Client: The target is a lysidine-tRNA(Ile) synthetase C-terminal domain-containing protein from Pedobacter sp.

Target sequence: MINRDYLVIVDKNNDGISNQFIHPSTKSVFFGKDEFALSFSTEIKFEANQNKAFVNADKLIFPLILRNWQNGDKFIPLGMRQPKKVSDFFIDEKVPLHLKASTAILINGNGDIIWIAGMRQDNRYKLTTATKKVAIFELKKK

Starting minibinder: MNITIIPVKDYIHMLENSKNSNFFDYDSVDIIVKSDSKEIIAELQKALSKFKLVLVREGGTLYIRKKR

Folding the sequences together gives this model.
């Protein structure tokens, strides 16, 4: 496919971490040195693993975005009903300053945060009894 | 330098489905529009107008930036 109308997105900070777009056909992408893998399943199950997110795929709007967190980001932590600033989440979880800078945020195509990668999933995207398809994101740290 | 490319129509779709423009840290990236289509640029401008985002031409290059 030849696309004649496109955006070129250039990172100003030159820190080696660029925003990534995730399409349904994406198998994996790199965010800095970390690899993020995507797979799907119609088997509705999950496992306890902080480096995996088991997401209700029925709610995903592609393309998804993987980017660094930024001031003003809010999400609803799994198990909670109210929005929390990501910055406040980092304080509450005692996340070291150097890890904040490298923290990847998975964003749905509607702007919702889905996952604070390696830390906490958004409650809106959890699996429920109505879920028909699971999207599995895996953070593979280096 | 890290460069990412996305079709303009995909970005327009994202804006149309969102209540916010939370896709990029607009202070940390330059977003350059490569299009010679008046129709596509007009559609993009309409989608941007919902979210304090503007098209700005500098040095012959068309950018998407935060207003202010």
């Amino acid at each position: 496919m030849i696309n004649r109308d496109y955006l070129v997105i250039v990172d100003k900070n030159n820190d080696g971490i660029s925003n990534q777009f995730i399409h349904p056909s994406t198998k994996s992408v790199f965010f800095g040195k970390d690899e993020f893998a995507l797979s799907f399943s119609t088997e509705i199950k999950f496992e306890a693993n902080q480096n995996k997110a088991f997401v209700n795929a029925d709610k995903l709007i592609f393309p998804l975005i993987l980017r660094n967190w930024q001031n003003g980001d809010k999400f609803i932590p799994l198990g909670m009903r109210q929005p929390k600033k990501v910055s406040d989440f980092f304080i509450d979880e005692k996340v070291p300053l150097h890890l904040k800078a490298s923290t990847a945020i998975l964003i749905n195509g509607n702007g919702d945060i889905i996952w604070i990668a390696g830390m906490r999933q958004d409650n809106r995207y959890k699996l429920t009894t109505a879920t028909k398809k699971v999207a599995i994101f895996e953070l593979k740290k280096k | 330098m890290n460069i990412t490319i996305i079709p303009v129509k995909d970005y327009i779709h994202m804006l149309e489905n969102s209540k916010n423009s939370n896709f990029f840290d607009y202070d940390s990236v330059d977003i350059i529009v490569k299009s010679d289509s008046k129709e596509i640029i007009a559609e993009l401008q309409k989608a941007l107008s919902k979210f304090k985002l503007v098209l700005v031409r500098e040095g012959g290059t068309l950018y998407i930036r935060k207003k202010r």

Consultant: The structures and effects I describe come from predictions, not measurements, and real binding may differ.

Client: Binder Ile32 and Lys34 make backbone hydrogen bonds with target Val8 and Tyr6, respectively, and Lys34 also rests against Tyr6. Does Ile32Val/Lys34Glu weaken binding?

Consultant: No, predicted binding looks unaffected, so the starting design remains our reference. Those contacts all persist despite the charge reversal, probably because strand pairing relies mainly on the backbone.

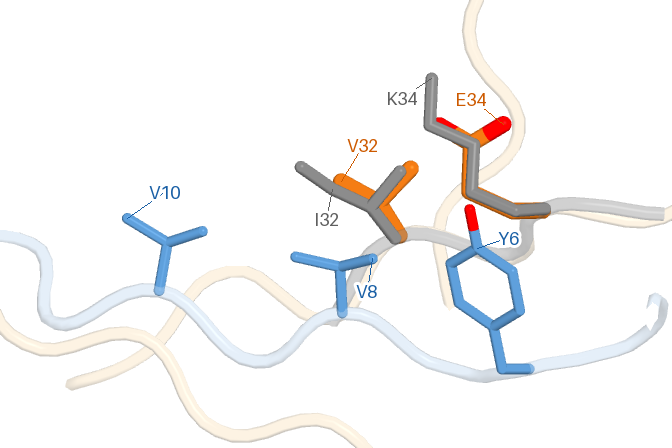
Ile32Val/Lys34Glu near target Tyr6, Val8 and Val10, with old side chains gray, new ones orange and target residues blue. The close-ups each come from a single predicted structure, whose polar contacts are dashed; the discussion ignores those that don't recur across predictions.

Client: Binder Met1 touches target Val10, while binder Val8 bonds to target Asp5 through the backbone and contacts Asp5, Tyr6 and Leu7. Should Met1Gly/Val8Ile go into affinity maturation?

Consultant: It's optional; modelled binding seems unchanged, and the reference stands. Gly1 only grazes target Asp11 and Asn14, while Ile8 keeps valine's contacts. Both mutations could be neutral, or they could cancel.

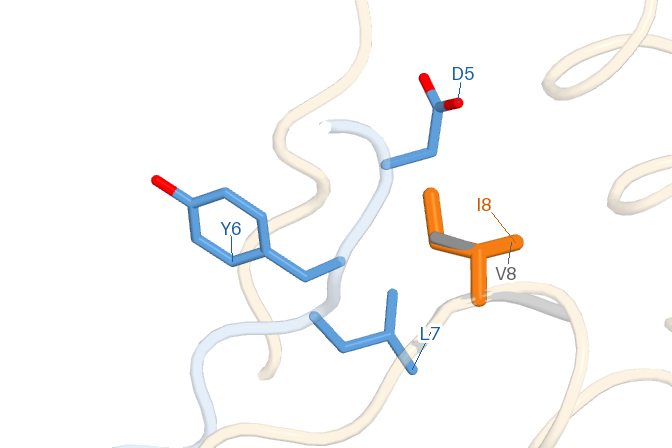
Val8Ile beside target Asp5, Tyr6 and Leu7.

Client: Ile5, in the binder's first strand, lies against target Tyr6. How does Ile5Lys change affinity?

Consultant: The predictions leave it about the same, so we keep the reference. Lys5 touches target Tyr6 and Val8; its long hydrocarbon stem may stand in for isoleucine.

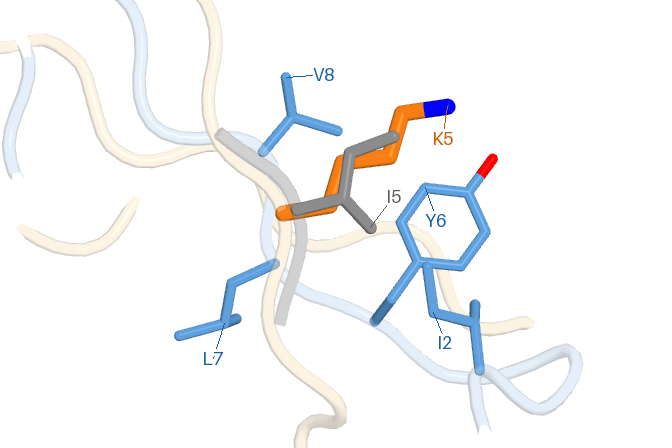
Ile5Lys with target Ile2, Tyr6, Leu7 and Val8.

Client: Binder Val8 sits against target residues 5 to 7, and binder loop residue Asp36 just brushes target Asp5. Does Val8Ile/Asp36Glu weaken binding?

Consultant: No, it is predicted to strengthen it, and this variant becomes the reference. Both positions keep their contacts, while binder Asp10 gains target Pro63 and binder Asn22 gains a backbone hydrogen bond to target Gln70. Isoleucine may fill its site better, but neither mutation can be credited alone.

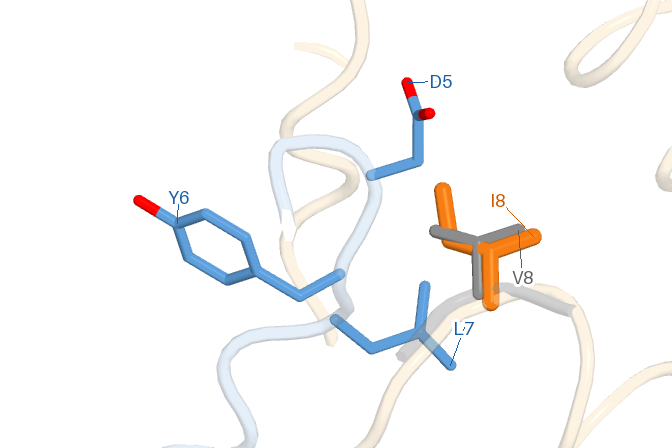
Val8Ile against target Asp5, Tyr6 and Leu7.

Client: Met1, at the binder's tip, still rests on target Val10. Should Met1Gly alone go into the next round?

Consultant: No; it seems to undermine computed binding, so Met1 stays. Gly1 finds no stable partner, and binder Asn2 loses a hydrogen bond to target Ser18. Methionine may hold the strand's end down, in which case Val8Ile could have masked its loss earlier.

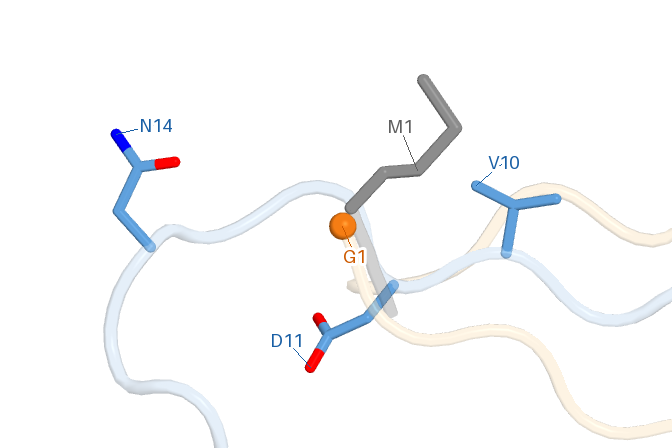
Met1Gly near target Val10, Asp11 and Asn14.

Client: Tyr11 in the binder's first helix and Val33 in its second strand both contact target Leu7. How does Tyr11Gln/Val33Ala change affinity?

Consultant: It probably lowers it, by the predictions, so we leave both out. Gln11 still reaches Leu7, but Ala33 hardly meets it. Thinner hydrophobic cover around that leucine is a plausible cause, though either mutation could be responsible.

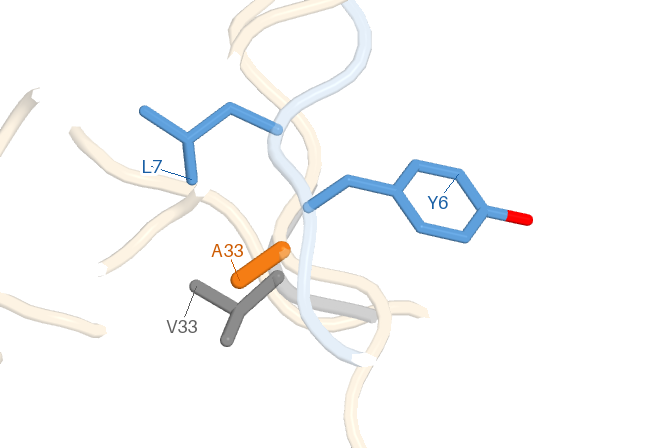
Val33Ala beside target Tyr6 and Leu7.

Client: Binder Thr4 pairs its backbone with target Ile9 and touches target Phe21. Does Thr4Ser weaken binding?

Consultant: No, modelled binding strengthens, and Ser4 joins the reference. It keeps the pairing but gives up Phe21. The contacts don't explain the gain, though losing a methyl group might ease crowding.

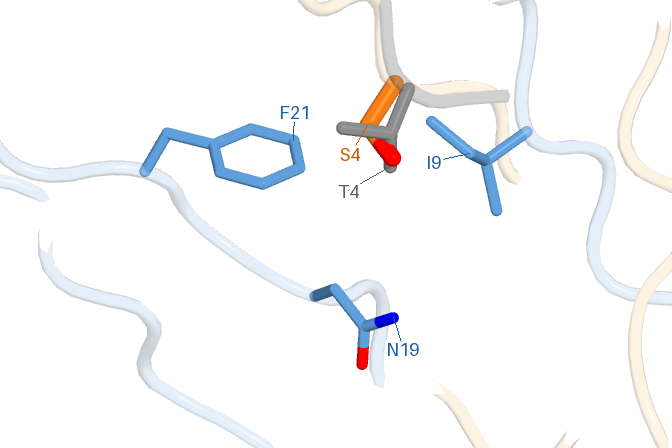
Thr4Ser with target Ile9, Asn19 and Phe21.

Client: Binder loop residue Phe24 lies on target Ile9 and Phe21. Should Phe24Leu go forward?

Consultant: No; predicted binding falls sharply. Leu24 keeps Ile9 but misses Phe21, and nearby binder Asn22 loses its hold on target Gly111. The broad aromatic ring probably both spans this patch and positions the loop.

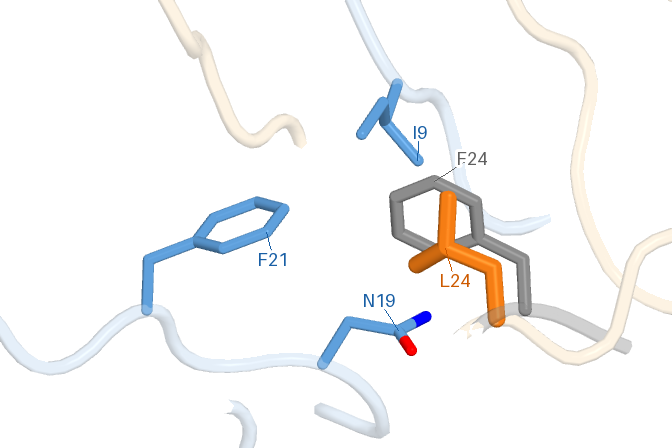
Phe24Leu near target Ile9, Asn19 and Phe21.

Client: Binder Asn2 hydrogen-bonds to target Ser18 and pairs with the backbone of target Asp11. Binder Asn17 touches target Ile61 and Asn110. How does Asn2Glu/Asn17Ser change affinity?

Consultant: Expected affinity drops a long way, so both asparagines stay. Glu2 still touches Ser18 but loses both hydrogen bonds, and Ser17 no longer reaches Ile61. Repulsion between Glu2 and Asp11 may contribute, but the two effects can't be separated.

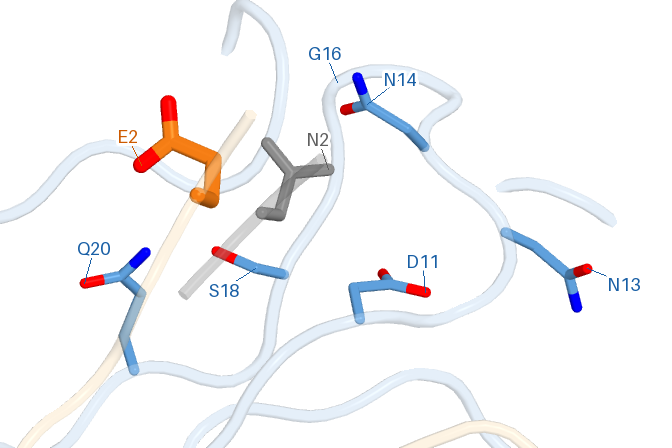
Asn2Glu near target Asp11, Asn14, Gly16 and Ser18.

Client: Binder Ile6 pairs with the backbone of target Leu7 and nestles against Leu7 and Phe21. Does Ile6Gln weaken binding?

Consultant: Yes, severely in the predictions, so we keep Ile6. Gln6 retains the pairing and Phe21 but loses side-chain packing with Leu7. A polar amide probably suits this greasy site less than a compact, branched hydrocarbon.

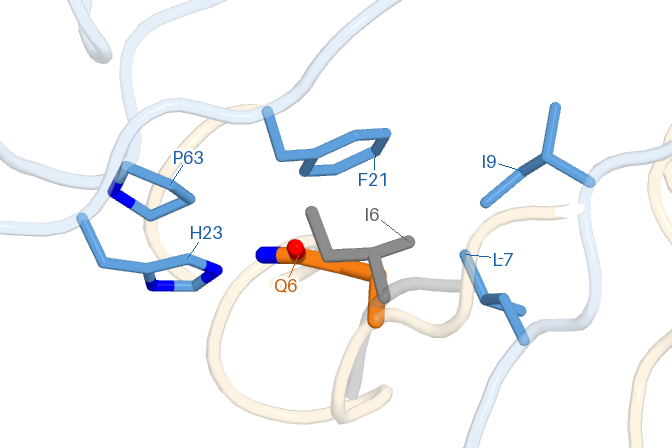
Ile6Gln among target Leu7, Ile9 and Phe21.

Client: Binder loop residue Asn20 has no lasting target contact, and binder strand residue Val29 rests on target Ile9. Should Asn20Asp/Val29Ala go into affinity maturation?

Consultant: Yes; it seems to boost computed binding and becomes the reference. Asp20 also lacks a stable partner, Ala29 only skims target residues 9 to 12, and binder Ser4 now touches target Asn19. A smaller residue at 29 may let the strand settle, but the added charge could matter too.

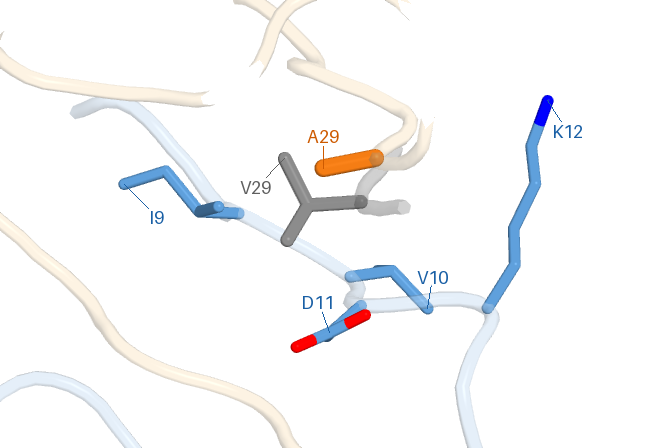
Val29Ala alongside target Ile9, Val10, Asp11 and Lys12.

Client: Binder Phe24 covers target Ile9 and Phe21, and binder Ser28 makes a backbone bond with target Lys12. How does Phe24Met/Ser28Gly change affinity?

Consultant: It probably lowers it greatly, going by the predictions, so the reference holds. Gly28 keeps its bond, but Met24 misses Phe21, just as leucine does. That points toward the missing ring, although glycine's flexibility may add to the loss.

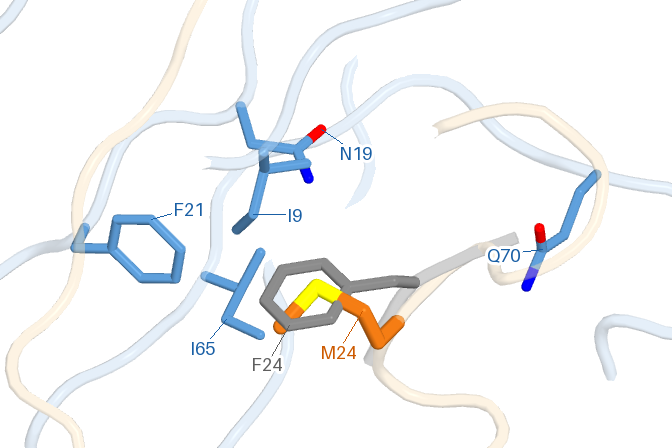
Phe24Met near target Ile9, Phe21 and Ile65.

Client: Binder Ile6 contacts target Leu7 and Phe21, and binder Asn17 contacts target Ile61 and Asn110. Does Ile6Tyr/Asn17His weaken binding?

Consultant: Yes, predicted binding is far weaker, and neither is kept. Tyr6 still pairs with Leu7 but no longer packs against it, and His17 loses Ile61. Either could be the cause. Tyrosine's resemblance to glutamine here suggests that position 6 needs the right shape as well as a nonpolar surface.

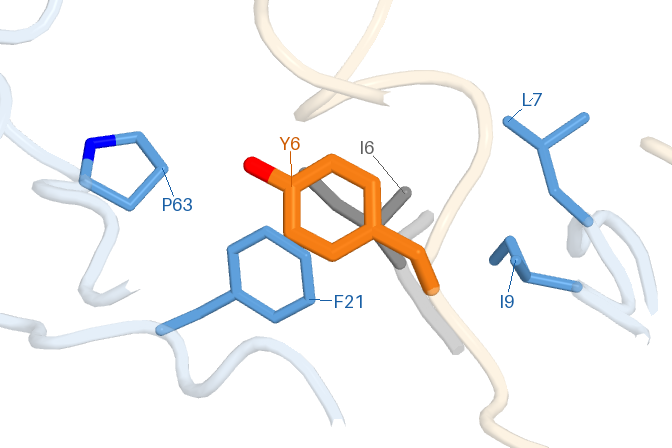
Ile6Tyr among target Leu7, Ile9, Phe21 and Pro63.

Client: Binder Ala29 makes only glancing contact with target residues 9 to 12. Should Ala29Leu go forward?

Consultant: No; it seems to undermine modelled binding. Leu29 gains packing with target Ile9 and Asp11, but backbone hydrogen bonds from binder Met1 to target Asn14 and from binder Asp25 to target Gln70 disappear. The bulk may displace neighboring segments, which would fit a preference for something small.

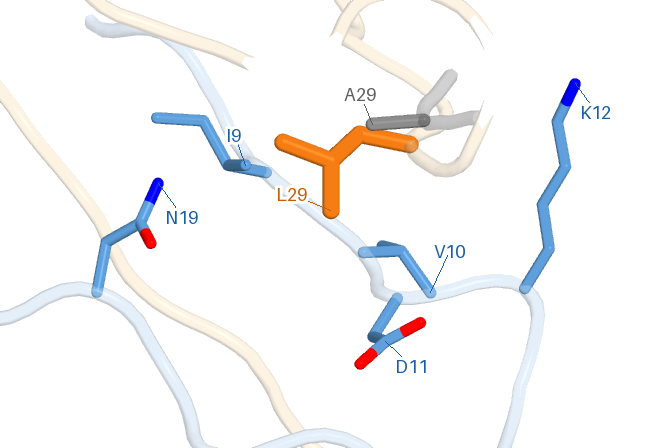
Ala29Leu beside target Ile9, Asp11 and Lys12.

Client: Asp10, in the binder's first helix, touches target Pro63. How does Asp10Met change affinity?

Consultant: The computed affinity falls steeply, so Asp10 stays. Met10 keeps Pro63 and adds target His23, yet further along the helix, binder Met14 loses target Gly109 and binder Asn17 loses target Ile61. The longer, uncharged side chain may shift the helix.

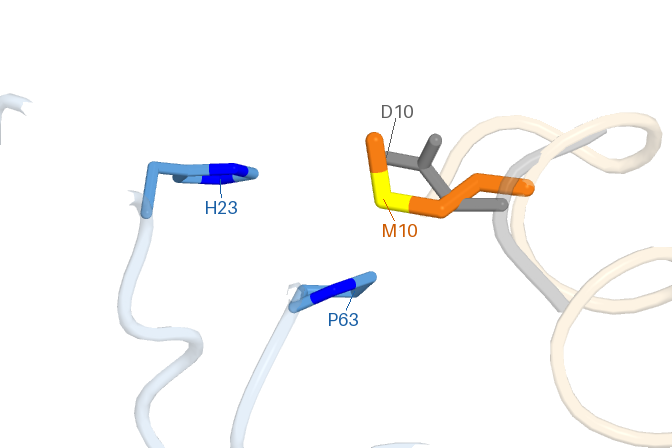
Asp10Met with target His23 and Pro63.

Client: Binder Phe23 lies across target Ile65, Gly109, Asn110 and Gly111, and its backbone bonds to target Arg67. Does Phe23Met weaken binding?

Consultant: Yes, it is expected to, so the reference stands. Met23 keeps Ile65 and Arg67 but lets go of the glycine-rich loop, and binder Asn22 loses Gly111 too. A flat ring probably lies against that exposed backbone better than a flexible chain.

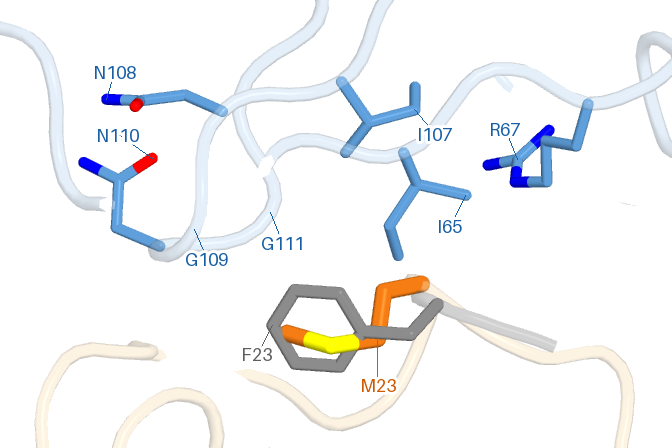
Phe23Met near target Ile65, Arg67, Gly109, Asn110 and Gly111.

Client: Which design comes out best overall?

Consultant: The one carrying Thr4Ser/Val8Ile/Asn20Asp/Val29Ala/Asp36Glu. It is predicted to bind far better than the start, with a confidently modelled interface.

Final sequence: MNISIIPIKDYIHMLENSKDSNFFDYDSADIIVKSESKEIIAELQKALSKFKLVLVREGGTLYIRKKR

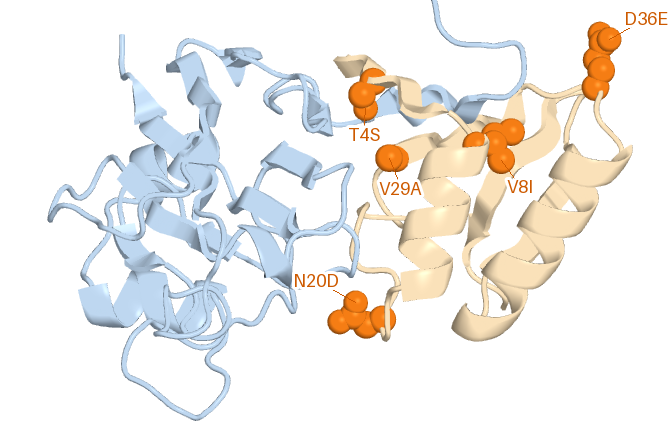
The final complex, with the target pale blue, the binder pale orange and side chains that differ from the start as orange spheres.

Client: What does this target want from a binder?

Consultant: The predictions favor two binder strands pairing along either side of target residues 5 to 12, with close hydrophobic packing around target Leu7, Ile9 and Phe21. On the binder, that means branched Ile6 and aromatic Phe24, with Tyr11 and Val33 as likely support. Aromatic Phe23 covers target Ile65 and the loop from 109 to 111, while Met1 rests on target Val10.

They also favor small Ser4, Ala29 over leucine, and short, polar Asp10. Evidence for binder Asn2, Ile8, Asn17, Asp20 and Glu36 is less direct, since those positions change only in pairs. Binder positions 5, 32 and 34 look tolerant.

The changes to avoid in the binder are removing the rings at 23 and 24, putting glutamine or probably tyrosine at 6, stripping the side chain from 1, and adding bulk at 10 or 29. In these predictions, a new local contact can cost more elsewhere than it gains.